# Fitting a Minibinder to a DNA Glycosylase Domain

The surface this binder covers combines an exposed hydrophobic stretch, a neighbouring tryptophan and one face of an N-terminal helix, with charged side chains scattered among them. It belongs to a formamidopyrimidine-DNA glycosylase catalytic domain-containing protein from Chitinophagales.

Target sequence: MPEGPSILHLRSELLPFKNKIVKKAGGYGPMPTKWINGKRLLDISTWGKHLLLVFPNGTVRVHLGLFGEVIINERKKINRSFFLEFAKDEINGYVVGAEKLKASPEEVYDWRVDILSKDFDADYIKI

Starting minibinder, 64 residues: QIYSFKEVVKLNDYLHDLHDKGKFDFSDKDIEFLKKLHRVVLQAKEDGITDPTKINIKDYPYLL

Backbone model:
């Protein structure tokens, strides 16, 4: 269901949350979330099928797989695997993976291969 | 293959797949076409398109 096009459309729907402060992050997933509380969402980007939520002190990688969903301002009856609550809005992930990147997105991913990025480099991918 | 894509997102998926498989093998002509397509992406962003799934390569014939 959520494939590459879906994650990019999701990113576009999340852009209004850019520069807003997270009141509370949580969810049943294994990533500790307290480091996100009180932090400003600085940027929302993608690399391939990965959604990247950038904070001053770390980046969350969200992946939806076949069954994951991210829903804005609505809750399903099942538990959220990952969520961000803002002053008046919330982003709710169901059956999504969320993990903190070990380093900055620039260090983790090769942005030169992604034609959607500013750093795409066709000469780099030659041979 | 790269000349038949209509949607930049589908082309991007293909590039990621080739990269994952270590199969990049592009001629100079292919590379010049990819540069043109990247200019389409940059122009679409300048035009205010924030959802790249809405970028259709054939809507920018003057950049190709």

Every structure and every shift in binding described here is computed, not measured. Each round alters the best design so far and is compared with it. Residues belong to the binder unless marked as the target's.

## Round 1

Q: Would tyrosine in place of Phe24, alanine in place of Leu37 and isoleucine in place of Asp51 be a step backward?

A: Yes, predicted binding worsens, so the starting design stays. Loop residue Asp51 hydrogen-bonds to target His9 and rests against target Ser12, whereas isoleucine holds neither. Tyr24 trades target Val113 for Ile127, and position 37 grazes target Ile115 either way. The lost hydrogen bond may matter, but its effect is not isolated.

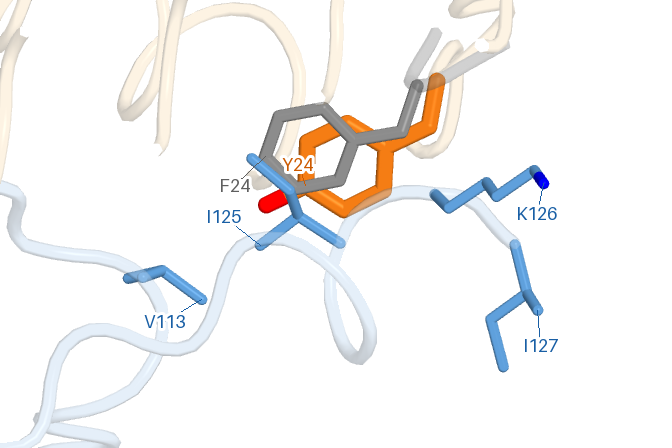
Tyrosine (orange) in place of Phe24 (gray), with target Val113, Ile125 and Ile127 in blue. The close-ups each come from a single predicted structure, whose polar contacts are dashed; only those that persist from model to model count as bonds in the text.

## Round 2

Q: Is the variant with lysine in place of Asp13 a stronger binder?

A: No, it is predicted to be far weaker. Asp13, in helix 1, only brushes target Gly4, Pro5 and Lys49, and lysine finds no lasting partner. With so little contact at stake, repulsion from target Lys49 is a plausible cause.

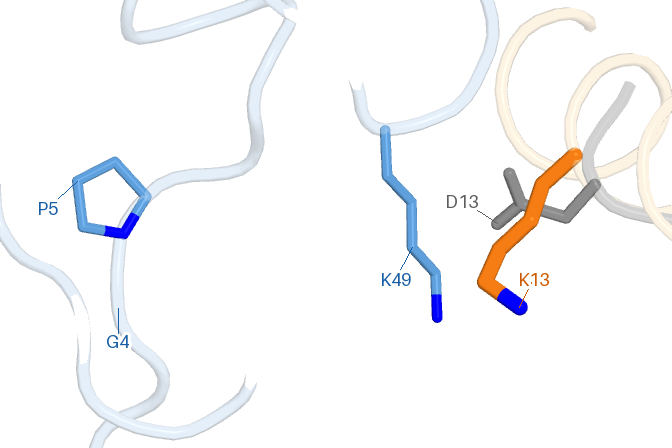
Lysine in place of Asp13, with target Gly4, Pro5 and Lys49.

## Round 3

Q: Weaker or stronger: the binder with methionine in place of Val9, phenylalanine in place of Ile31 and tryptophan in place of Leu34?

A: Much weaker in the prediction, which cannot place it reliably. Originally Val9 meets target Pro5 and Leu8, Ile31 meets target Ala122 and Lys126, and Leu34 meets target Phe120 and Ile125. All the replacements are larger, so they may crowd these helical positions.

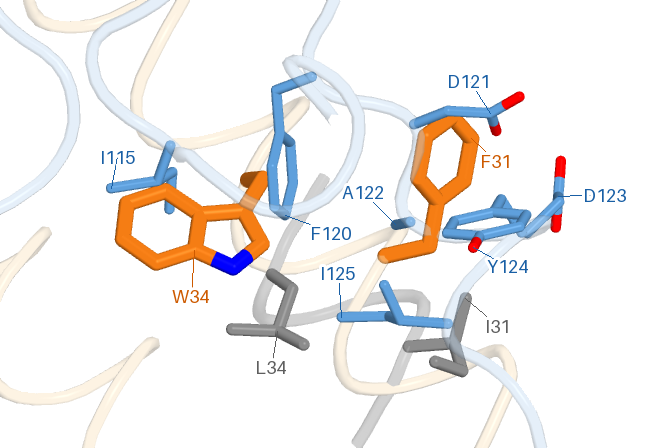
Phenylalanine in place of Ile31 and tryptophan in place of Leu34, overlaid on the earlier pose with target Phe120, Ala122 and Ile125.

## Round 4

Q: True or false: with leucine in place of Val9, tryptophan in place of Phe24 and phenylalanine in place of Leu34, the binder falls behind the best design so far.

A: True, it is expected to bind far less well. Each larger side chain keeps its partners, including target Phe120 and Ile125 for position 34, and Leu9 also reaches target Leu116, which Asn12 stops touching. The contacts do not explain so large a drop.

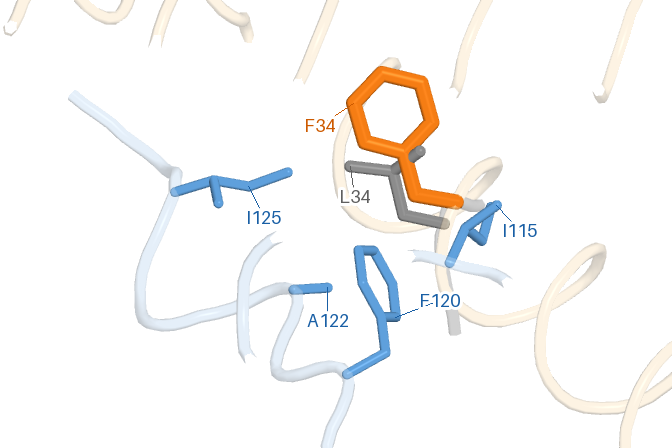
Phenylalanine in place of Leu34, with target Phe120 and Ile125.

## Round 5

Q: How does isoleucine in place of Lys35 change affinity for the target?

A: It sharply lowers predicted affinity. Both side chains lie against target Ala122 from helix 2, but only lysine forms a salt bridge with target Asp123. That charge pair probably matters, although Leu15 and Phe26 also lose hydrophobic contacts.

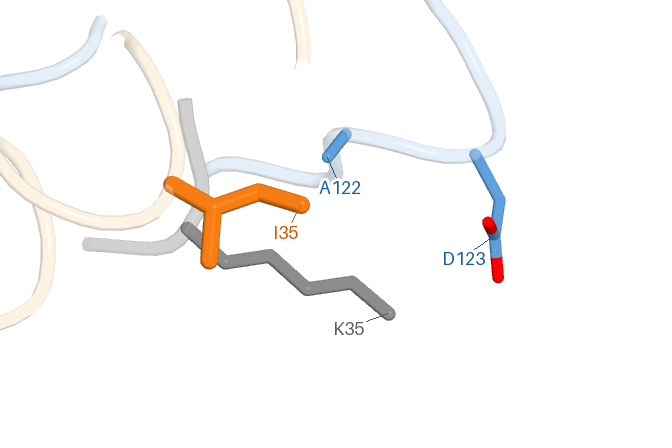
Isoleucine in place of Lys35, with target Ala122 and Asp123.

## Round 6

Q: How would valine in place of His16, valine in place of Phe24 and glutamine in place of Leu34 change engagement with the target?

A: Modelled engagement weakens greatly, and no dependable binding arrangement emerges. His16, in helix 1, sits against target Trp47 and Gly48 and hydrogen-bonds to target Asp114, a bond valine's side chain cannot make. Shrinking Phe24 and making position 34 polar may also uncover target Ile125. Any of these could be responsible.

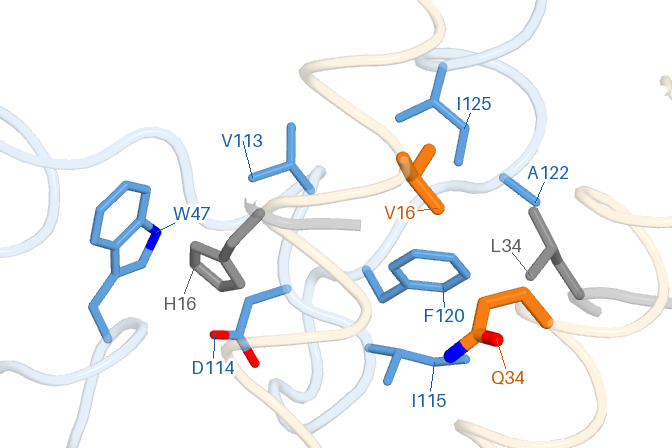
Valine in place of His16 and glutamine in place of Leu34, overlaid on the earlier pose with target Trp47, Asp114 and Phe120.

## Round 7

Q: Would glutamate in place of Asp51 be a step backward?

A: Yes, predicted binding worsens severely, and the binder's placement becomes uncertain. The charge is the same, so the extra methylene may fit poorly beside target His9 and Ser12 in this version of the loop. Without a reliable structure, that remains a guess.

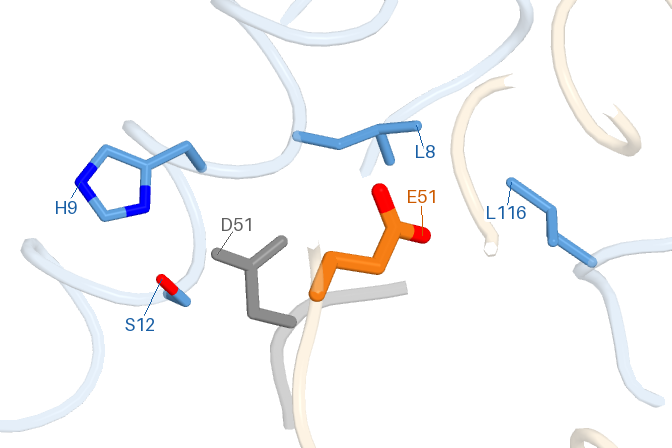
Glutamate in place of Asp51, overlaid on the earlier pose with target His9 and Ser12.

## Round 8

Q: Is the variant with proline in place of Val9 a stronger binder?

A: Yes, it is predicted to be stronger, and Pro9 is carried forward. Valine contacts target Pro5 and Leu8, while proline clearly retains only the latter, so contacts do not explain the gain. Proline is often tolerated near the start of a helix and may steady helix 1 here.

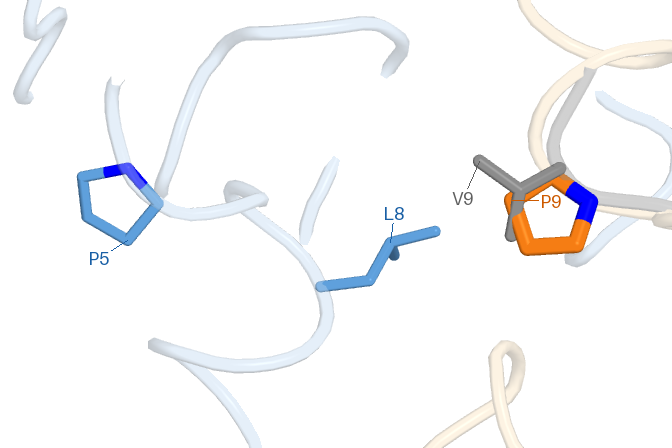
Proline in place of Val9, with target Pro5 and Leu8.

## Round 9

Q: Weaker or stronger: the binder with arginine in place of His19, glutamine in place of Phe26 and valine in place of Ile31?

A: Neither: predicted binding is about the same, and the changes are dropped. Arg19 keeps target Val113 and adds target Trp47, Gln26 still meets target Ile125, and Val31 adds target Asp123 to its old partners. Leu15 loses target Ile115, so gains and losses may cancel.

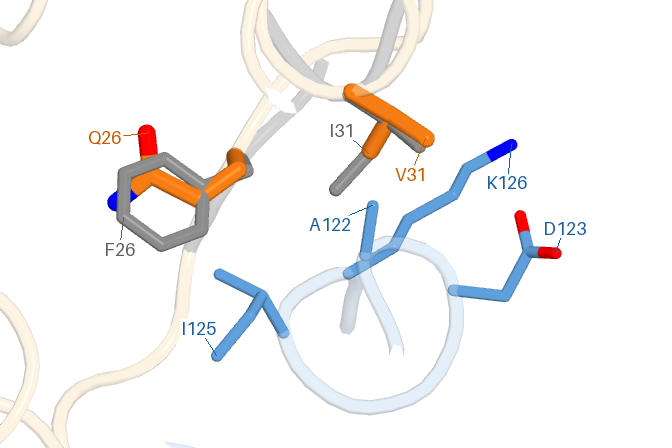
Valine in place of Ile31 and glutamine in place of Phe26, with target Ala122, Ile125 and Lys126.

## Round 10

Q: True or false: with alanine in place of Val8, phenylalanine in place of Leu15 and leucine in place of Phe24, the binder no longer binds as well.

A: True, computed binding is much poorer. Phe24 covers target Val113 and Ile125 from its loop, whereas leucine merely skims the latter. Phe15 picks up both but leaves target Ile115, and position 8 stays peripheral. Losing the ring at 24 or adding bulk at 15 could be the cause.

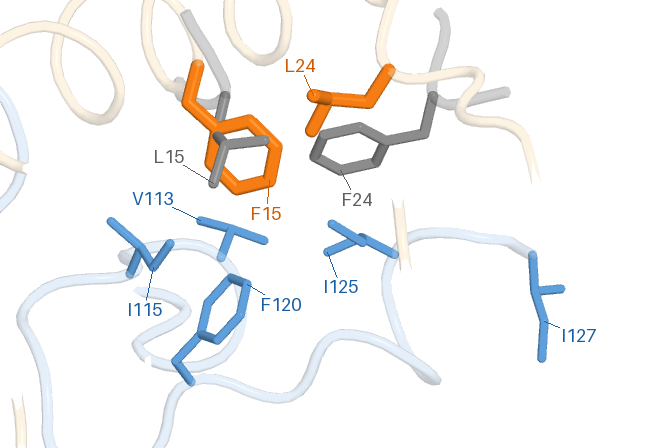
Phenylalanine in place of Leu15 and leucine in place of Phe24, with target Val113, Ile115 and Ile125.

## Round 11

Q: How does glutamate in place of Pro52 change affinity for the target?

A: It raises predicted affinity, and Glu52 is kept. This loop position still lies against target Leu8 and Leu116 and now forms a salt bridge with target Arg11. Glutamate's methylenes seem to stand in for the proline ring while its carboxylate reaches the nearby positive charge.

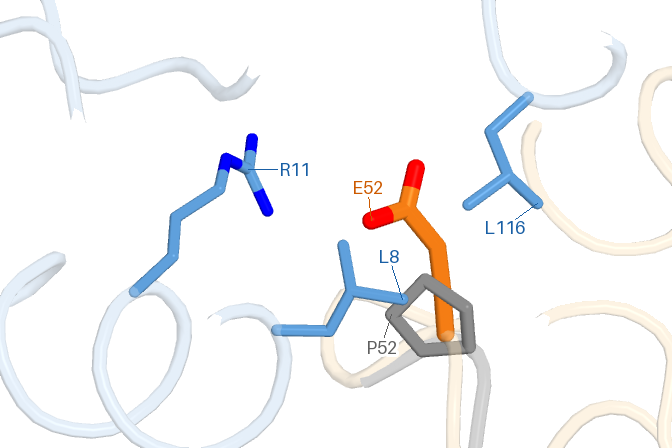
Glutamate in place of Pro52, with target Leu8, Arg11 and Leu116.

## Round 12

Q: How would glutamate in place of Lys6 change engagement with the target?

A: Modelled engagement is essentially unchanged, and Lys6 stays. Neither side chain holds on to the target from this loop, which probably explains why the charge reversal is tolerated. Asp51 loses a hydrogen bond to target Ser12 at no evident cost.

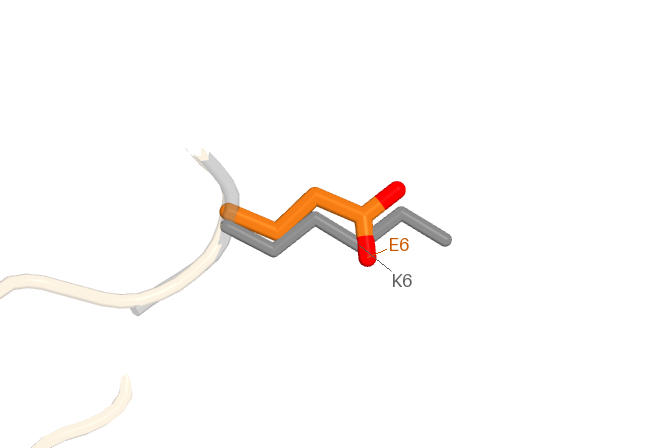
Glutamate in place of Lys6, with no target residue near enough to show.

## Round 13

Q: Would glutamine in place of Asp13 be a step backward?

A: Yes, predicted binding worsens. In the best design so far, Asp13 hydrogen-bonds to the backbone of target Gly4, despite the like charge of target Glu3 nearby. Glutamine loses that bond and only grazes target Glu3, Gly48 and Lys49. Together with round 2, this suggests that a short acidic side chain suits the spot.

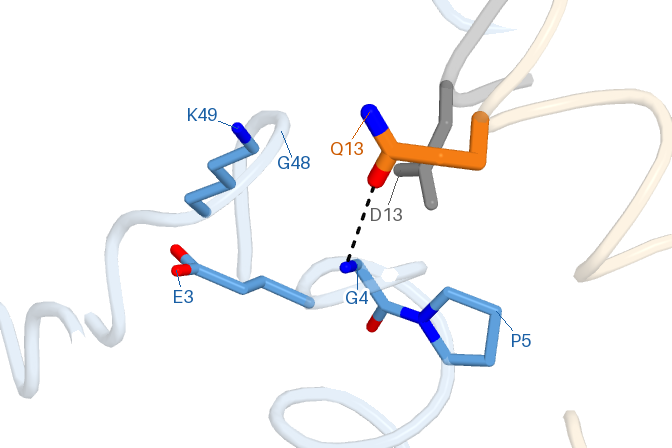
Glutamine in place of Asp13, with target Glu3, Gly4 and Lys49.

## Round 14

Q: Is the variant with isoleucine in place of Leu15, tyrosine in place of His19 and alanine in place of Pro61 a stronger binder?

A: Yes, it is predicted to be stronger, and all three changes go forward. Tyr19, in helix 1, spans target Trp47 and Val113, where histidine meets only the valine. Ile15 touches target Ile115 and Phe120 more lightly than leucine does, and position 61, in helix 3, has no lasting contact either way. The larger ring at 19 may help, but no variant tests it alone.

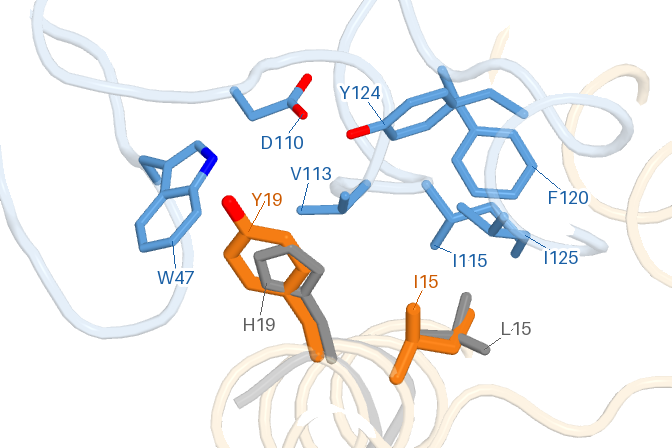
Isoleucine in place of Leu15 and tyrosine in place of His19, with target Trp47, Val113 and Phe120.

## Round 15

Q: Weaker or stronger: the binder with phenylalanine in place of Val41?

A: Weaker, by prediction. Either side chain contacts target Leu116 from helix 2, but with phenylalanine, Asn12 loses touch with that leucine and Lys45 loses its hydrogen bond to the leucine's backbone. The ring may push its neighbours away, at a cost that a new salt bridge between Asp13 and target Lys49 does not offset.

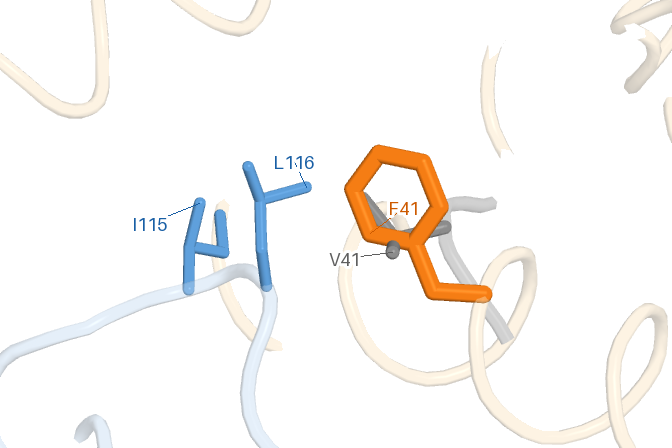
Phenylalanine in place of Val41, with target Ile115 and Leu116.

## Round 16

Q: True or false: with serine in place of Asp28, the binder falls behind the best design so far.

A: False, it is expected to bind about as well, and Asp28 stays. The salt bridge from helix 2 to target Lys126 becomes a hydrogen bond, so a neutral polar partner appears sufficient here.

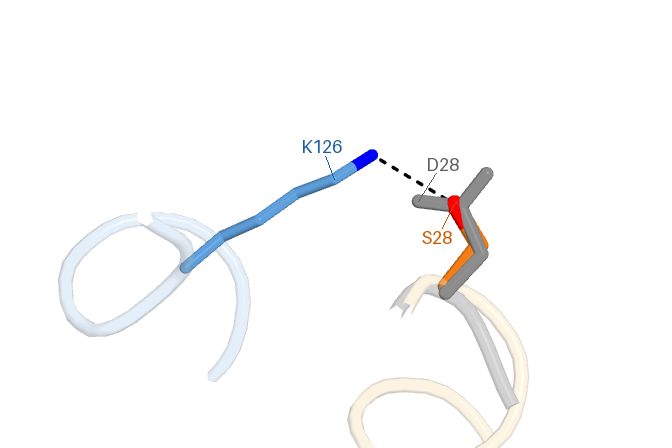
Serine in place of Asp28, with target Lys126.

## Round 17

Q: How does phenylalanine in place of Leu11 change affinity for the target?

A: Predicted affinity hardly moves, and Leu11 remains. Leucine only skims target Ile115 from helix 1, and phenylalanine makes no consistent contact. Ile15 and Leu37 gain hydrophobic contacts without apparent benefit.

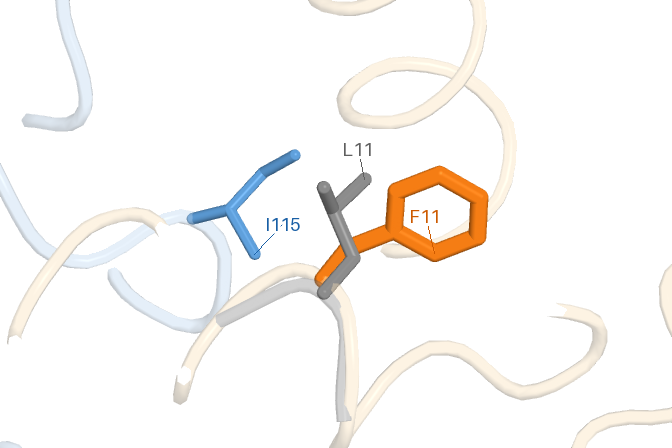
Phenylalanine in place of Leu11, with target Ile115.

## Round 18

Q: How would proline in place of Leu11, tryptophan in place of Asp13 and leucine in place of Ile15 change engagement with the target?

A: Modelled engagement weakens greatly. Trp13 leans on target Lys49, which aspartate only brushes, Leu15 sits more firmly against target Ile115, Phe120 and Ile125, and position 11 remains marginal. Since contact increases, likelier causes are the lost acid at 13 or a proline deeper in helix 1, where it can break backbone hydrogen bonding.

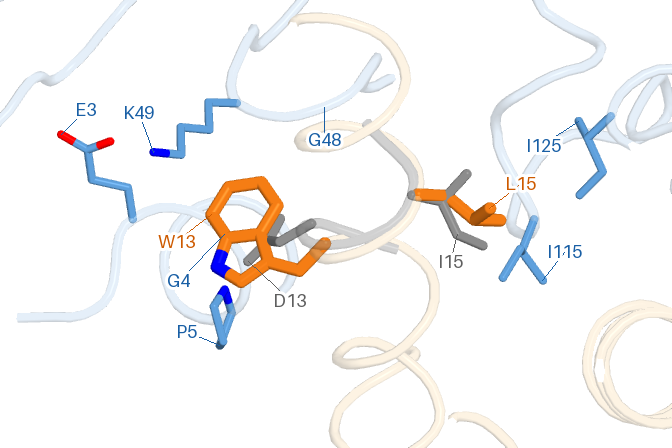
Leucine in place of Ile15 and tryptophan in place of Asp13, with target Lys49, Ile115 and Ile125.

## Round 19

Q: Would methionine in place of Leu11, asparagine in place of Thr50 and glutamate in place of Asp51 be a step backward?

A: Yes, predicted binding worsens. Loop residue Thr50 rests on target Leu15 and makes a backbone hydrogen bond to target Arg11, and asparagine loses both. Glu51 keeps the hydrogen bonds to target His9 and Ser12 but fits less closely against the histidine, while Met11 has no lasting contact. Position 50 may account for the drop, though round 7 also casts suspicion on Glu51.

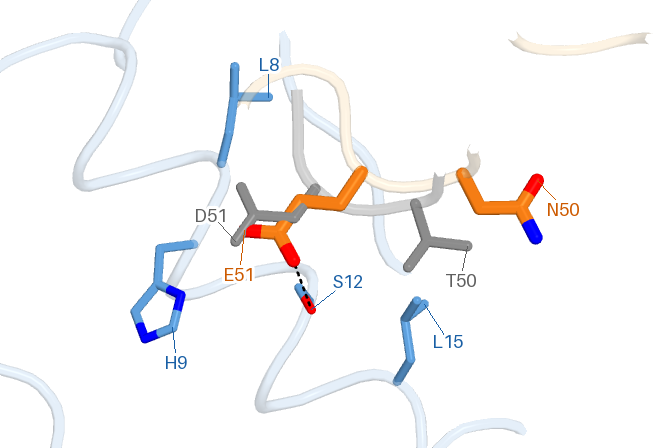
Glutamate in place of Asp51 and asparagine in place of Thr50, with target His9, Ser12 and Leu15.

## The resulting design

The best design overall comes from round 14. It carries Pro9, Ile15, Tyr19, Glu52 and Ala61, and is predicted to bind far better than the start, with a confidently modelled interface.

Final sequence: QIYSFKEVPKLNDYIHDLYDKGKFDFSDKDIEFLKKLHRVVLQAKEDGITDETKINIKDYAYLL

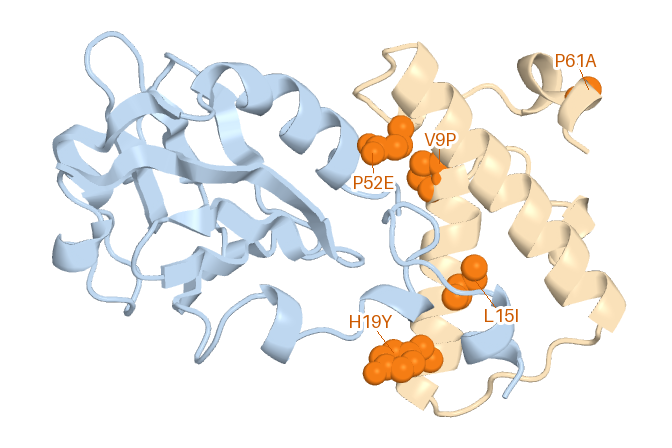
The final complex, with the target pale blue, the binder pale orange and side chains that differ from the start as orange spheres.

## What this target wants from a binder

The predictions favor hydrophobic cover over target Val113, Ile115, Leu116, Phe120, Ala122 and Ile125, supplied by rings at 19 and 24 and modest aliphatic side chains at 31, 34 and 41. Polar anchors surround it. Asn12 and His16 hydrogen-bond to target Asp114, His38 and Lys45 bond to the target's backbone, and Lys35 pairs with target Asp123. Position 28 accepts aspartate or serine.

Near the target's N-terminal helix, they favor proline at 9, aspartate at 13 and 51, probably threonine at 50, and glutamate at 52, although its salt bridge to target Arg11 is not evident in the final model.

They argue against removing the charge at 13 or 35, lengthening Asp51 or putting a bulky ring at 41. Replacing His16, Phe24 or Leu34, or placing proline at 11, also looks risky, though these changes appear only in combinations.